Antibody recognition of a glutaredoxin domain from Heyndrickxia oleronia

A proline in a Cys-Pro-His-Cys motif marks this site on the glutaredoxin domain-containing protein of Heyndrickxia oleronia. The binder was an antibody Fv. All structures and binding effects described here were computed, not measured.

Target sequence: MKITVYSSDTCPHCVSLKKWLKNNQIDYIEKNVKKAKFAEELQNKGIKVIPYMTIEDENTKEVDSFVGFNPKILAERLL

Starting Fv: VH: QVQLVQSGAEVKKPGSSVKVSCKASGYTFTDYVIHWVRQAPGQGLEWMGWIIPIDGDTQYNEKFKGRVTITADKSTSTAYMELSSLRSEDTAVYYCARDNFFLDYWGQGTTVTVSS VL: DIQMTQSPSSLSASVGDRVTITCKASQNVGSFLAWYQQKPGKAPKSLISSADNLFSGVPSRFSGSGSGTDFTLTISSLQPEDFATYFCQQSIFESLTFGQGTKVEIK

Here is the predicted structure of the unmutated complex.
């Protein structure tokens, strides 16, 4: 399972999501949108809100995506 | 219905501190982030920082770091912003605003005047 | 810090005019840009999020466009209640920054 989070340092929802993942010992790749290439990736995907999180099954390559921070939904999916 | 009601206007001397309150109602206070934004007379809006009320985590605009403290009291659904070592250029209207991916609801503003 | 520059800083217009306000970011902010309206003595009011997403209850004469560094707020047919100051804001970088504002006055 590969988890990627598009975030910024000033977005409080991003801070909450990253803290929740860390507290539950869930590894993830951060794509911080202060780097223009990551902001461009979101623009190309039509994603207009952060945090934006993807969960990829490494075997099937199926991808789930989540916008914002919903700890109940994340707990059901990841815990 | 969502409301953010702020404390009244204040007149302060240079070097003193001010603490502005922002009482939230009509929603679950701990579910939403609160920002503080100020506006000097005739000027634009300047972001000061935010607080996540459920755990008290904060982030501040570097310009105000060391002088600003943002807190929240979950039992009263109230956020506070304290600005210390006041200067005349701190004269402004101070707003709290709720974060729902943008600043969707704003308090009425608190005028703080710093004069000798 | 990212600097947000609005143009013009003020304009005079008549009821019914098409009004265009621009906002330029000093670096790419994607689509993470909001617009606010503020009347004298009042708190700002949300108009647009994510460059082009109208906030609920905002009249359809308001629209936003752009991405990256160049953004536009358009009022298609100016109404008396639209005389106000308009601010853009980016929320993607370390410090949230607002444009300096554009004052729209009645001619």
């Amino acid at each position: 399972m590969k988890i990627t989070v598009y975030s910024s340092d000033t977005c409080p929802h991003c801070v909450s999501l990253k803290k929740w993942l860390k507290n539950n010992q869930i590894d993830y790749i951060e794509k911080n949108v202060k780097k223009a290439k990551f902001a461009e990736e979101l623009q190309n995907k039509g994603i207009k809100v952060i945090p934006y999180m993807t969960i990829e099954d490494e075997n099937t390559k199926e991808v789930d995506s989540f916008v914002g921070f919903n700890p109940k939904i994340l707990a059901e999916r990841l815990l | 219905q969502v409301q953010l009601v702020q404390s009244g206007a204040e007149v302060k001397k240079p070097g003193s501190s001010v603490k502005v309150s922002c009482k939230a109602s009509g929603y679950t206070f701990t579910d939403y982030v609160i920002h503080w934004v100020r506006q000097a007379p005739g000027q634009g809006l300047e972001w000061m920082g935010w607080i996540i009320p459920i755990d008290g985590d904060t982030q501040y605009n570097e310009k105000f770091k060391g002088r600003v403290t943002i807190t929240a009291d979950k039992s009263t659904s109230t956020a506070y912003m304290e600005l210390s070592s006041l200067r005349s250029e701190d004269t402004a209207v101070y707003y709290c605003a709720r974060d729902n991916f943008f600043l969707d609801y704003w308090g009425q503003g608190t005028t703080v005047t710093v004069s000798s | 810090d990212i600097q947000m520059t609005q143009s013009p800083s003020s304009l005079s217009a008549s009821v019914g005019d098409r009004v265009t306000i621009t906002c330029k970011a000093s670096q790419n902010v994607g689509s993470f840009l909001a617009w606010y309206q503020q009347k004298p003595g009042k708190a700002p009011k949300s108009l647009i999020s994510s460059a082009d997403n109208l906030f609920s209850g905002v009249p359809s004469r308001f629209s936003g466009s752009g991405s990256g560094t160049d953004f536009t707020l358009t009022i298609s047919s100016l109404q008396p209640e639209d005389f106000a100051t308009y601010f853009c804001q980016q929320s993607i970088f370390e410090s949230l920054t607002f444009g300096q504002g554009t004052k729209v006055e009645i001619k």

The prefixes H: and L: denote the heavy and light chains, each numbered sequentially, and unprefixed residues belong to the target. Initially, the heavy chain covered Pro12, His13 and Lys19, while the light chain reached Val33, Lys34 and the stretch from Lys48 to Ile50. Each candidate was made from, and compared with, the best design so far, the incumbent.

Candidate 1. L:Ser91Thr changed a CDR-L3 serine that grazed Ser8 and Thr10. Of the two designs, the candidate was the better predicted binder, and it became the incumbent. The threonine made no lasting target contact, but hydrogen bonds appeared from H:Gln59 to the Asp9 backbone and from the L:Ile92 backbone to Thr10. The branched side chain may have helped indirectly by settling the loop.

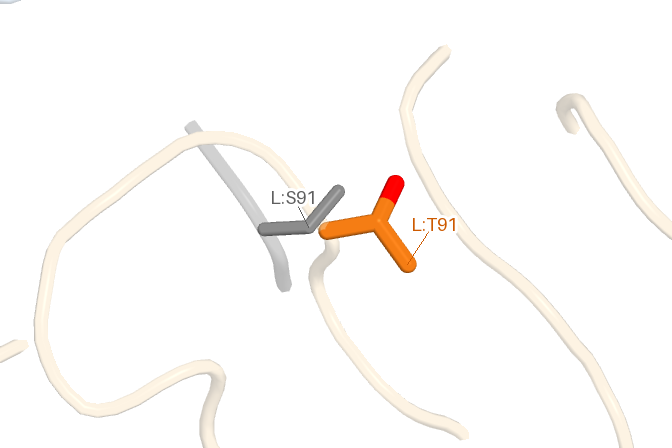
L:Ser91Thr, with the old side chain gray and the new one orange; target residues, blue in these close-ups, are too distant to appear here. Only one of the repeated predictions is pictured each time, with dashes for its possible hydrogen bonds; some don't hold up in repeat predictions, and the text doesn't count them.

Candidate 2. L:Phe32Met + L:Phe93Tyr altered two aromatic residues. In CDR-L1, L:Phe32 lay against Leu42, Lys48, Val49 and Ile50, while L:Phe93 touched Val33 and Lys34 and hydrogen-bonded to Thr10 through its backbone. The result was a large predicted gain, and both mutations were carried forward. The flexible methionine kept the same partners. The tyrosine moved onto Cys11 and Pro12, its backbone now bonding to Ser8. H:Trp47 also reached Thr10, L:Asn28 reached Ala39, and L:Glu94 bonded to the Lys34 backbone, although the bond from L:Ile92 to Thr10 was lost. CDR-L3 appeared to have found a better seat, but this comparison could not divide the credit between the mutations.

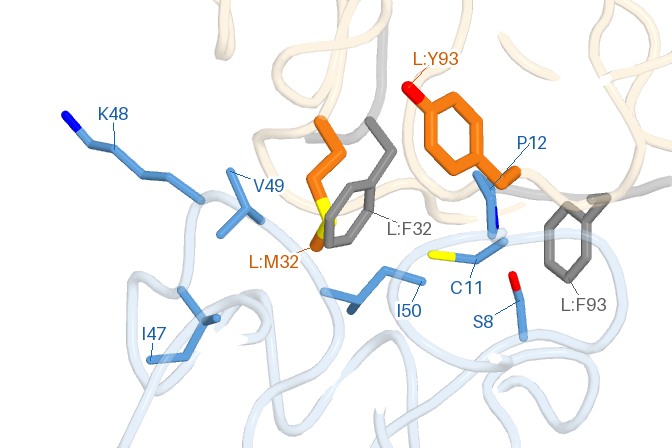
L:Phe32Met + L:Phe93Tyr with Ser8, Cys11, Pro12 and Ile47 through Ile50.

Candidate 3. H:Trp50Glu + L:Gly30Ala replaced a CDR-H2 tryptophan that covered Pro12 and Val15 and hydrogen-bonded to the Thr10 backbone, along with a glycine that skirted Gln43. The candidate was predicted to bind far more loosely than the incumbent. The alanine met Leu42 and Gln43, but the glutamate retained only Pro12, and H:Asp99 lost its hydrogen bond to His13. A carboxylate was probably a poor cover for this nonpolar patch, though the alanine may have shared the blame.

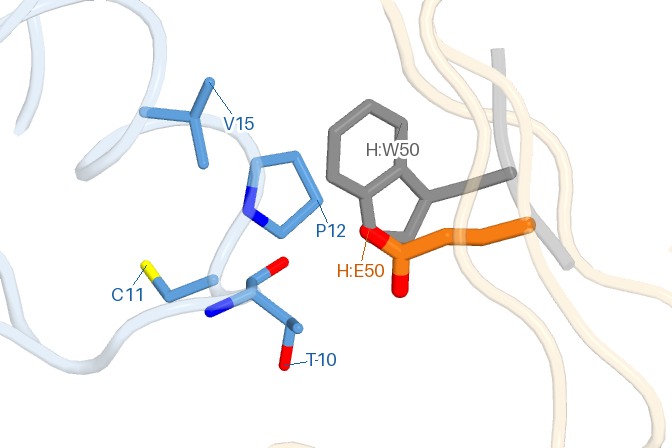
H:Trp50Glu with Thr10, Cys11, Pro12 and Val15.

Candidate 4. L:Asp52Gly removed the CDR-L2 side chain that formed a salt bridge with Lys48. With this mutation, computed binding weakened sharply. Glycine made no stable contact, and the backbone bond from L:Tyr93 to Ser8 also disappeared. The charge pair seemed to anchor this edge of the interface, although glycine may also have loosened the loop.

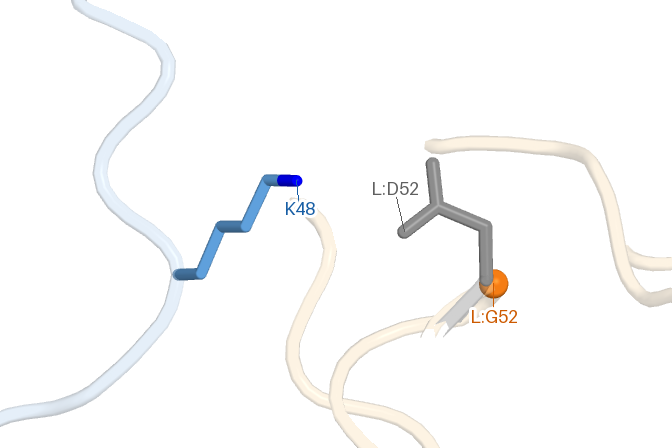
L:Asp52Gly beside Lys48.

Candidate 5. H:Trp50Val + L:Tyr93Gln exchanged two rings that met Pro12, the first also touching Val15 and the second Cys11. The incumbent was by far the better predicted binder. The candidate had no reliable docked arrangement, so its contacts could not be read. Aromatic faces pack well against proline, and removing both plausibly left too little to hold it.

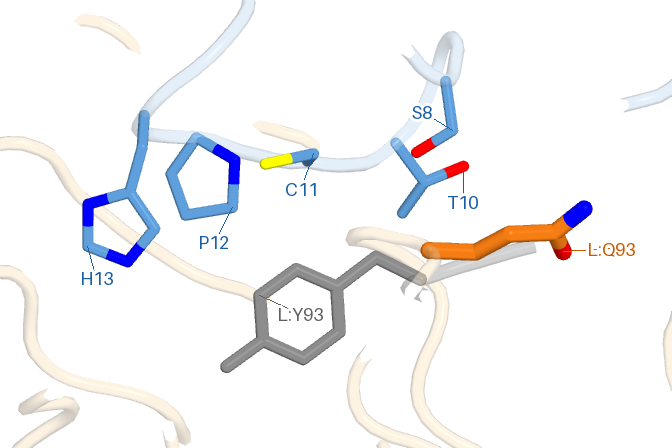
L:Tyr93Gln overlaid on the incumbent's pose, with Ser8 and Thr10 through His13.

Candidate 6. L:Tyr93Phe took the hydroxyl off the ring lying against Cys11 and Pro12, restoring the original residue while retaining L:Met32. The result was a large loss in predicted binding. The phenylalanine packed against Val33 instead and lacked the backbone bond to Ser8, while H:Gln59 let go of Asp9. This single reversion showed that the tyrosine mattered in the incumbent. Its hydroxyl may have favored the placement beside the motif, although no hydrogen bond from that group was identified.

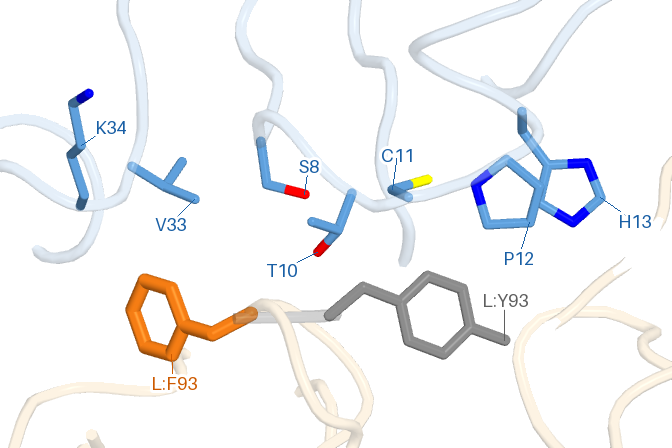
L:Tyr93Phe with Ser8, Thr10 through His13, Val33 and Lys34.

Candidate 7. L:Ile92Leu + L:Glu94Ala changed the tyrosine's neighbors. The isoleucine touched Val33 and bonded to Ser8 through its backbone, and the glutamate lay along Lys34 and bonded to that residue's backbone. Modelled binding was much looser than the incumbent's. Leucine kept both interactions and added Ile50, whereas alanine gave up Lys34 and made a backbone bond to Thr10. Losing the hold on Lys34 was a plausible cause, but neither mutation was tested alone.

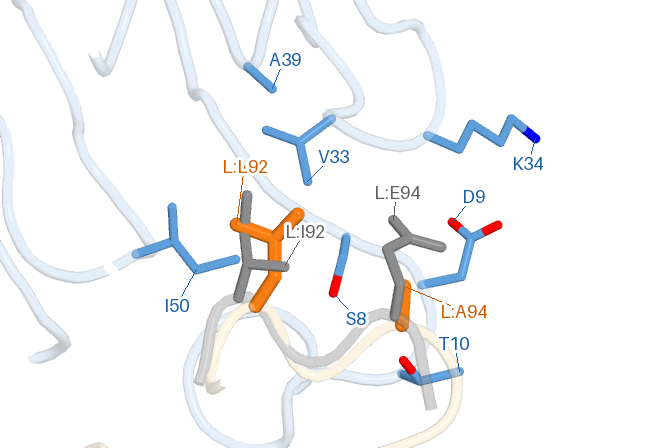
L:Ile92Leu + L:Glu94Ala with Ser8 through Thr10, Val33, Lys34, Ala39 and Ile50.

Candidate 8. H:Phe101Trp + L:Asn28Phe enlarged a CDR-H3 ring seated against His13, Val49 and Gly68, and replaced an asparagine that touched Ala39 and hydrogen-bonded to Gln43. With this pair, predicted binding fell steeply. No dependable model of the complex emerged. The indole may have crowded its seat, or the loss of the asparagine's amide may have been costly.

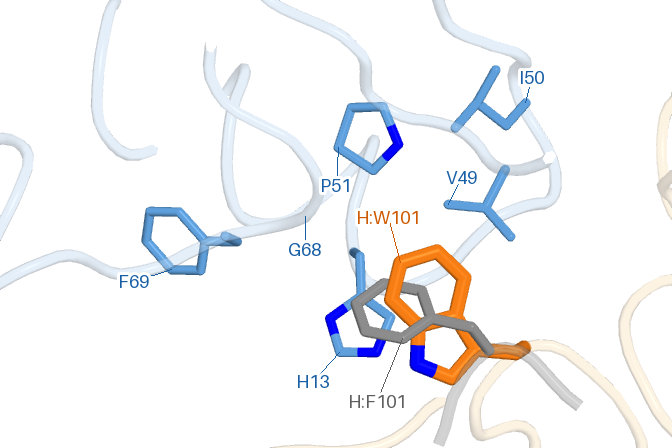
H:Phe101Trp with His13, Val49 through Pro51, Gly68 and Phe69.

Candidate 9. L:Ile92Pro put a proline in place of the isoleucine that touched Val33 and made a backbone bond to Ser8. Of the two, the incumbent was the better predicted binder. Proline preserved the bond but packed against Cys11 and Ile50 instead, and L:Ser50 lost its bond to the Lys48 backbone. The constrained ring may have shifted how the light chain sat.

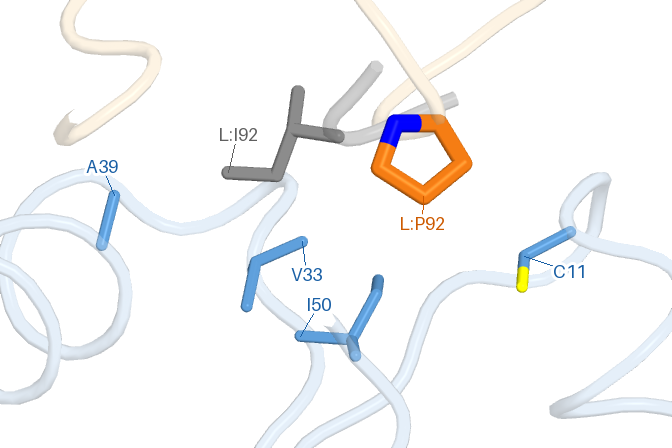
L:Ile92Pro with Cys11, Val33, Ala39 and Ile50.

Candidate 10. H:Asp55Ser + L:Ile92Phe removed an aspartate paired with Lys19 and enlarged the same isoleucine beside Val33. The result was a predicted loss relative to the incumbent. Serine only brushed Lys19. Phenylalanine reached Val33 and Ala39 but lacked the bond to Ser8, and L:Glu94 lost its bond to Lys34. Either the missing charge or a displaced CDR-L3 could have accounted for the decline.

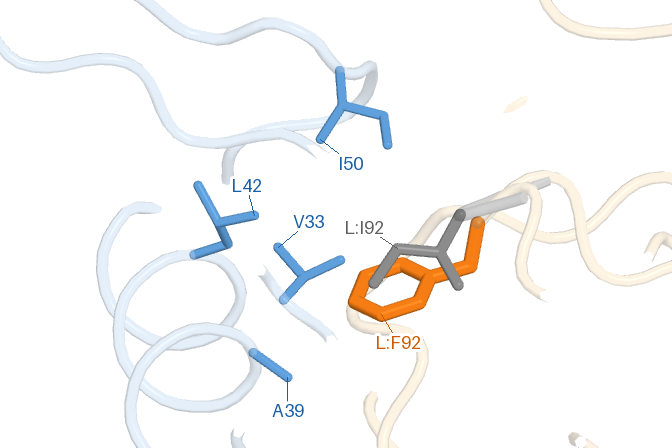
L:Ile92Phe with Val33, Ala39, Leu42 and Ile50.

Candidate 11. H:His35Leu + L:Tyr93Met replaced a CDR-H1 histidine at the fringe of Pro12 and the tyrosine against Cys11 and Pro12. The candidate was expected to bind far more loosely. Its placement on the target was uncertain. The outcome fitted the preference for tyrosine seen earlier, but the leucine could also have disturbed packing beneath the loops.

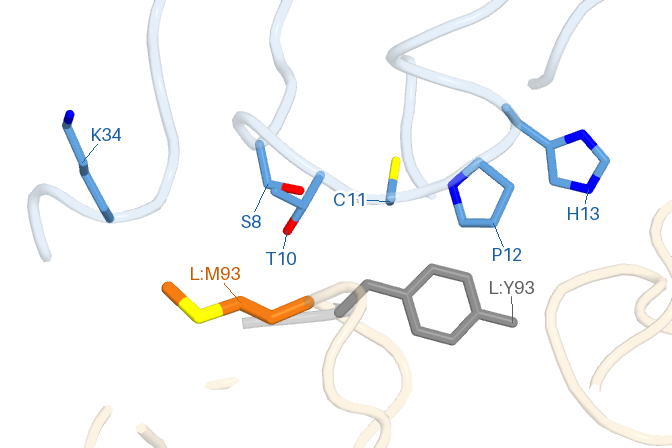
L:Tyr93Met with Ser8, Thr10 through His13 and Lys34.

Candidate 12. H:Ile52Arg changed a CDR-H2 residue resting on Pro12. With arginine there, computed binding weakened greatly. No convincing pose was found. A long, charged side chain probably suited the nonpolar proline poorly, and nearby Lys19 may have repelled it.

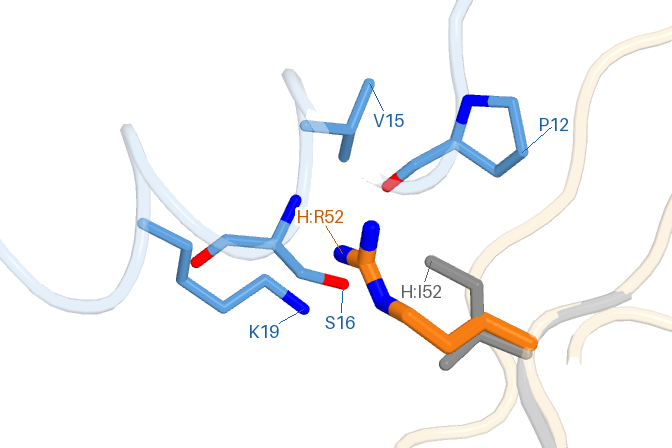
H:Ile52Arg overlaid on the incumbent's pose, with Pro12, Val15, Ser16 and Lys19.

Candidate 13. L:Ser95Tyr enlarged a CDR-L3 serine that scarcely reached Thr10. Neither design was clearly the better predicted binder, so the incumbent stayed. The new tyrosine packed against Thr10 and bonded to it through its backbone, and L:Tyr93 gained contact with His13. The position evidently had room for a ring, but the contacts did not explain why no benefit followed.

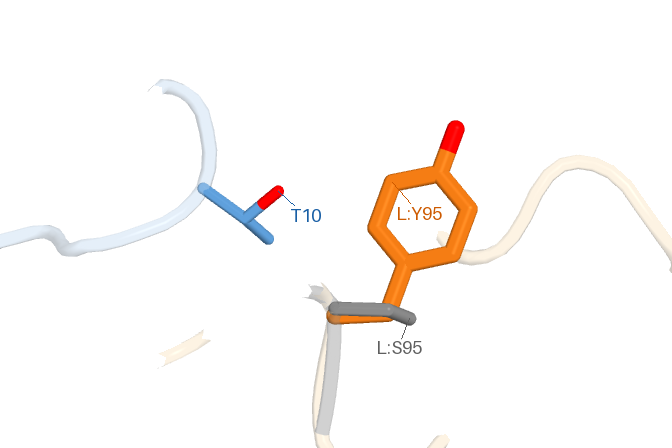
L:Ser95Tyr beside Thr10.

Candidate 14. H:Trp50Met + H:Asp57Glu replaced the tryptophan spanning Thr10, Pro12 and Val15 and lengthened an aspartate paired with Lys19. The result was a large predicted loss. The complex could not be modelled with confidence. Methionine lacked the indole's flat face and hydrogen-bond donor, as had the earlier replacements, though the longer acid might also have misaligned the salt bridge.

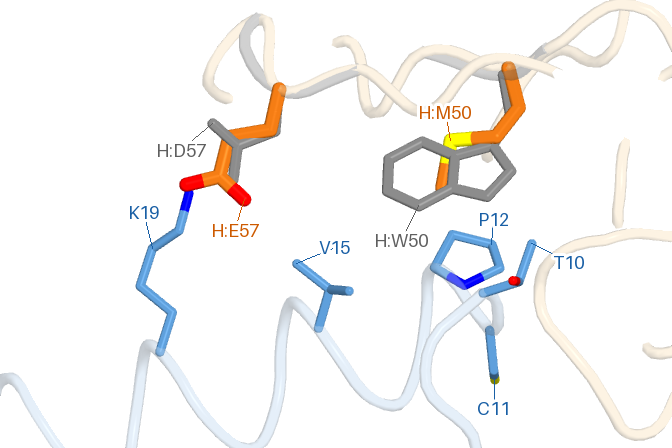
H:Trp50Met + H:Asp57Glu overlaid on the incumbent's pose, with Thr10 through Pro12, Val15 and Lys19.

Candidate 15. L:Ser50Arg + L:Glu94Tyr changed residues that touched Lys48 and Lys34, respectively, each hydrogen-bonding to its lysine's backbone. Predicted binding was much looser than the incumbent's. Arginine lay against Lys48 and Val49, and tyrosine against Lys34 and Thr10, with a backbone bond to the latter. Both bonds to the lysines were gone. Adding a positive charge and removing a negative one probably suited this lysine-bearing surface badly.

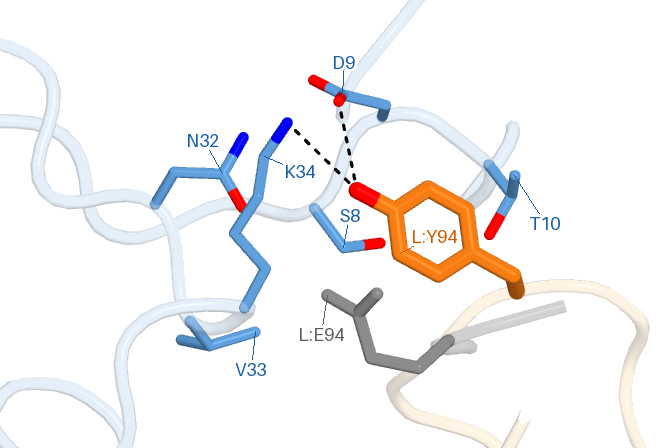
L:Glu94Tyr with Ser8 through Thr10 and Asn32 through Lys34.

Candidate 16. H:Ile52Tyr substituted an aromatic ring for the isoleucine on Pro12. With this mutation, modelled binding dropped sharply. The candidate had no trustworthy pose. Since neutral tyrosine fared as poorly as arginine, limited space was a more economical explanation than charge alone.

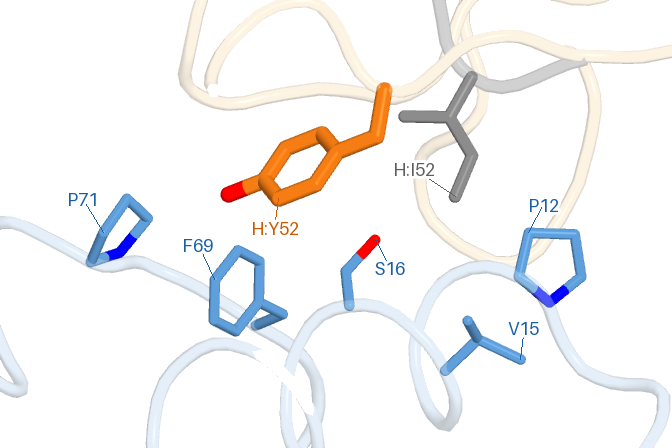
H:Ile52Tyr with Pro12, Val15, Ser16, Phe69 and Pro71.

The best design overall was candidate 2, carrying L:Phe32Met + L:Ser91Thr + L:Phe93Tyr. It was predicted to bind far better than the starting Fv, and its interface was modelled with confidence.

Final Fv: VH: QVQLVQSGAEVKKPGSSVKVSCKASGYTFTDYVIHWVRQAPGQGLEWMGWIIPIDGDTQYNEKFKGRVTITADKSTSTAYMELSSLRSEDTAVYYCARDNFFLDYWGQGTTVTVSS VL: DIQMTQSPSSLSASVGDRVTITCKASQNVGSMLAWYQQKPGKAPKSLISSADNLFSGVPSRFSGSGSGTDFTLTISSLQPEDFATYFCQQTIYESLTFGQGTKVEIK

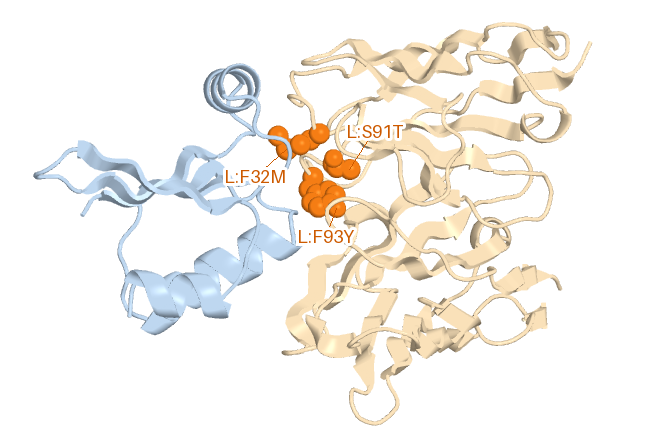
The final complex, with the target pale blue, the binder pale orange and the side chains that differ from the start as orange spheres.

The predictions favored a close enclosure of Pro12, with tyrosine at L:93, compact isoleucine at H:52 and tryptophan at H:50, though the last was only replaced alongside other mutations. H:Phe101 and H:Asp99 held His13, L:Met32 covered the patch around Leu42, Val49 and Ile50, and L:Ile92 met Val33. Threonine was preferred to serine at L:91, apparently for loop support.

Around this core, the models favored acidic partners for the target's lysines, most clearly L:Asp52 for Lys48. The evidence for H:Asp55 and H:Asp57 at Lys19, and L:Glu94 at Lys34, came from paired mutations and was less direct. The predictions argued against bulk at H:52, proline at L:92, loss of the L:Tyr93 hydroxyl and, more tentatively, positive charge near the lysines. Added contacts alone did not signal stronger predicted binding.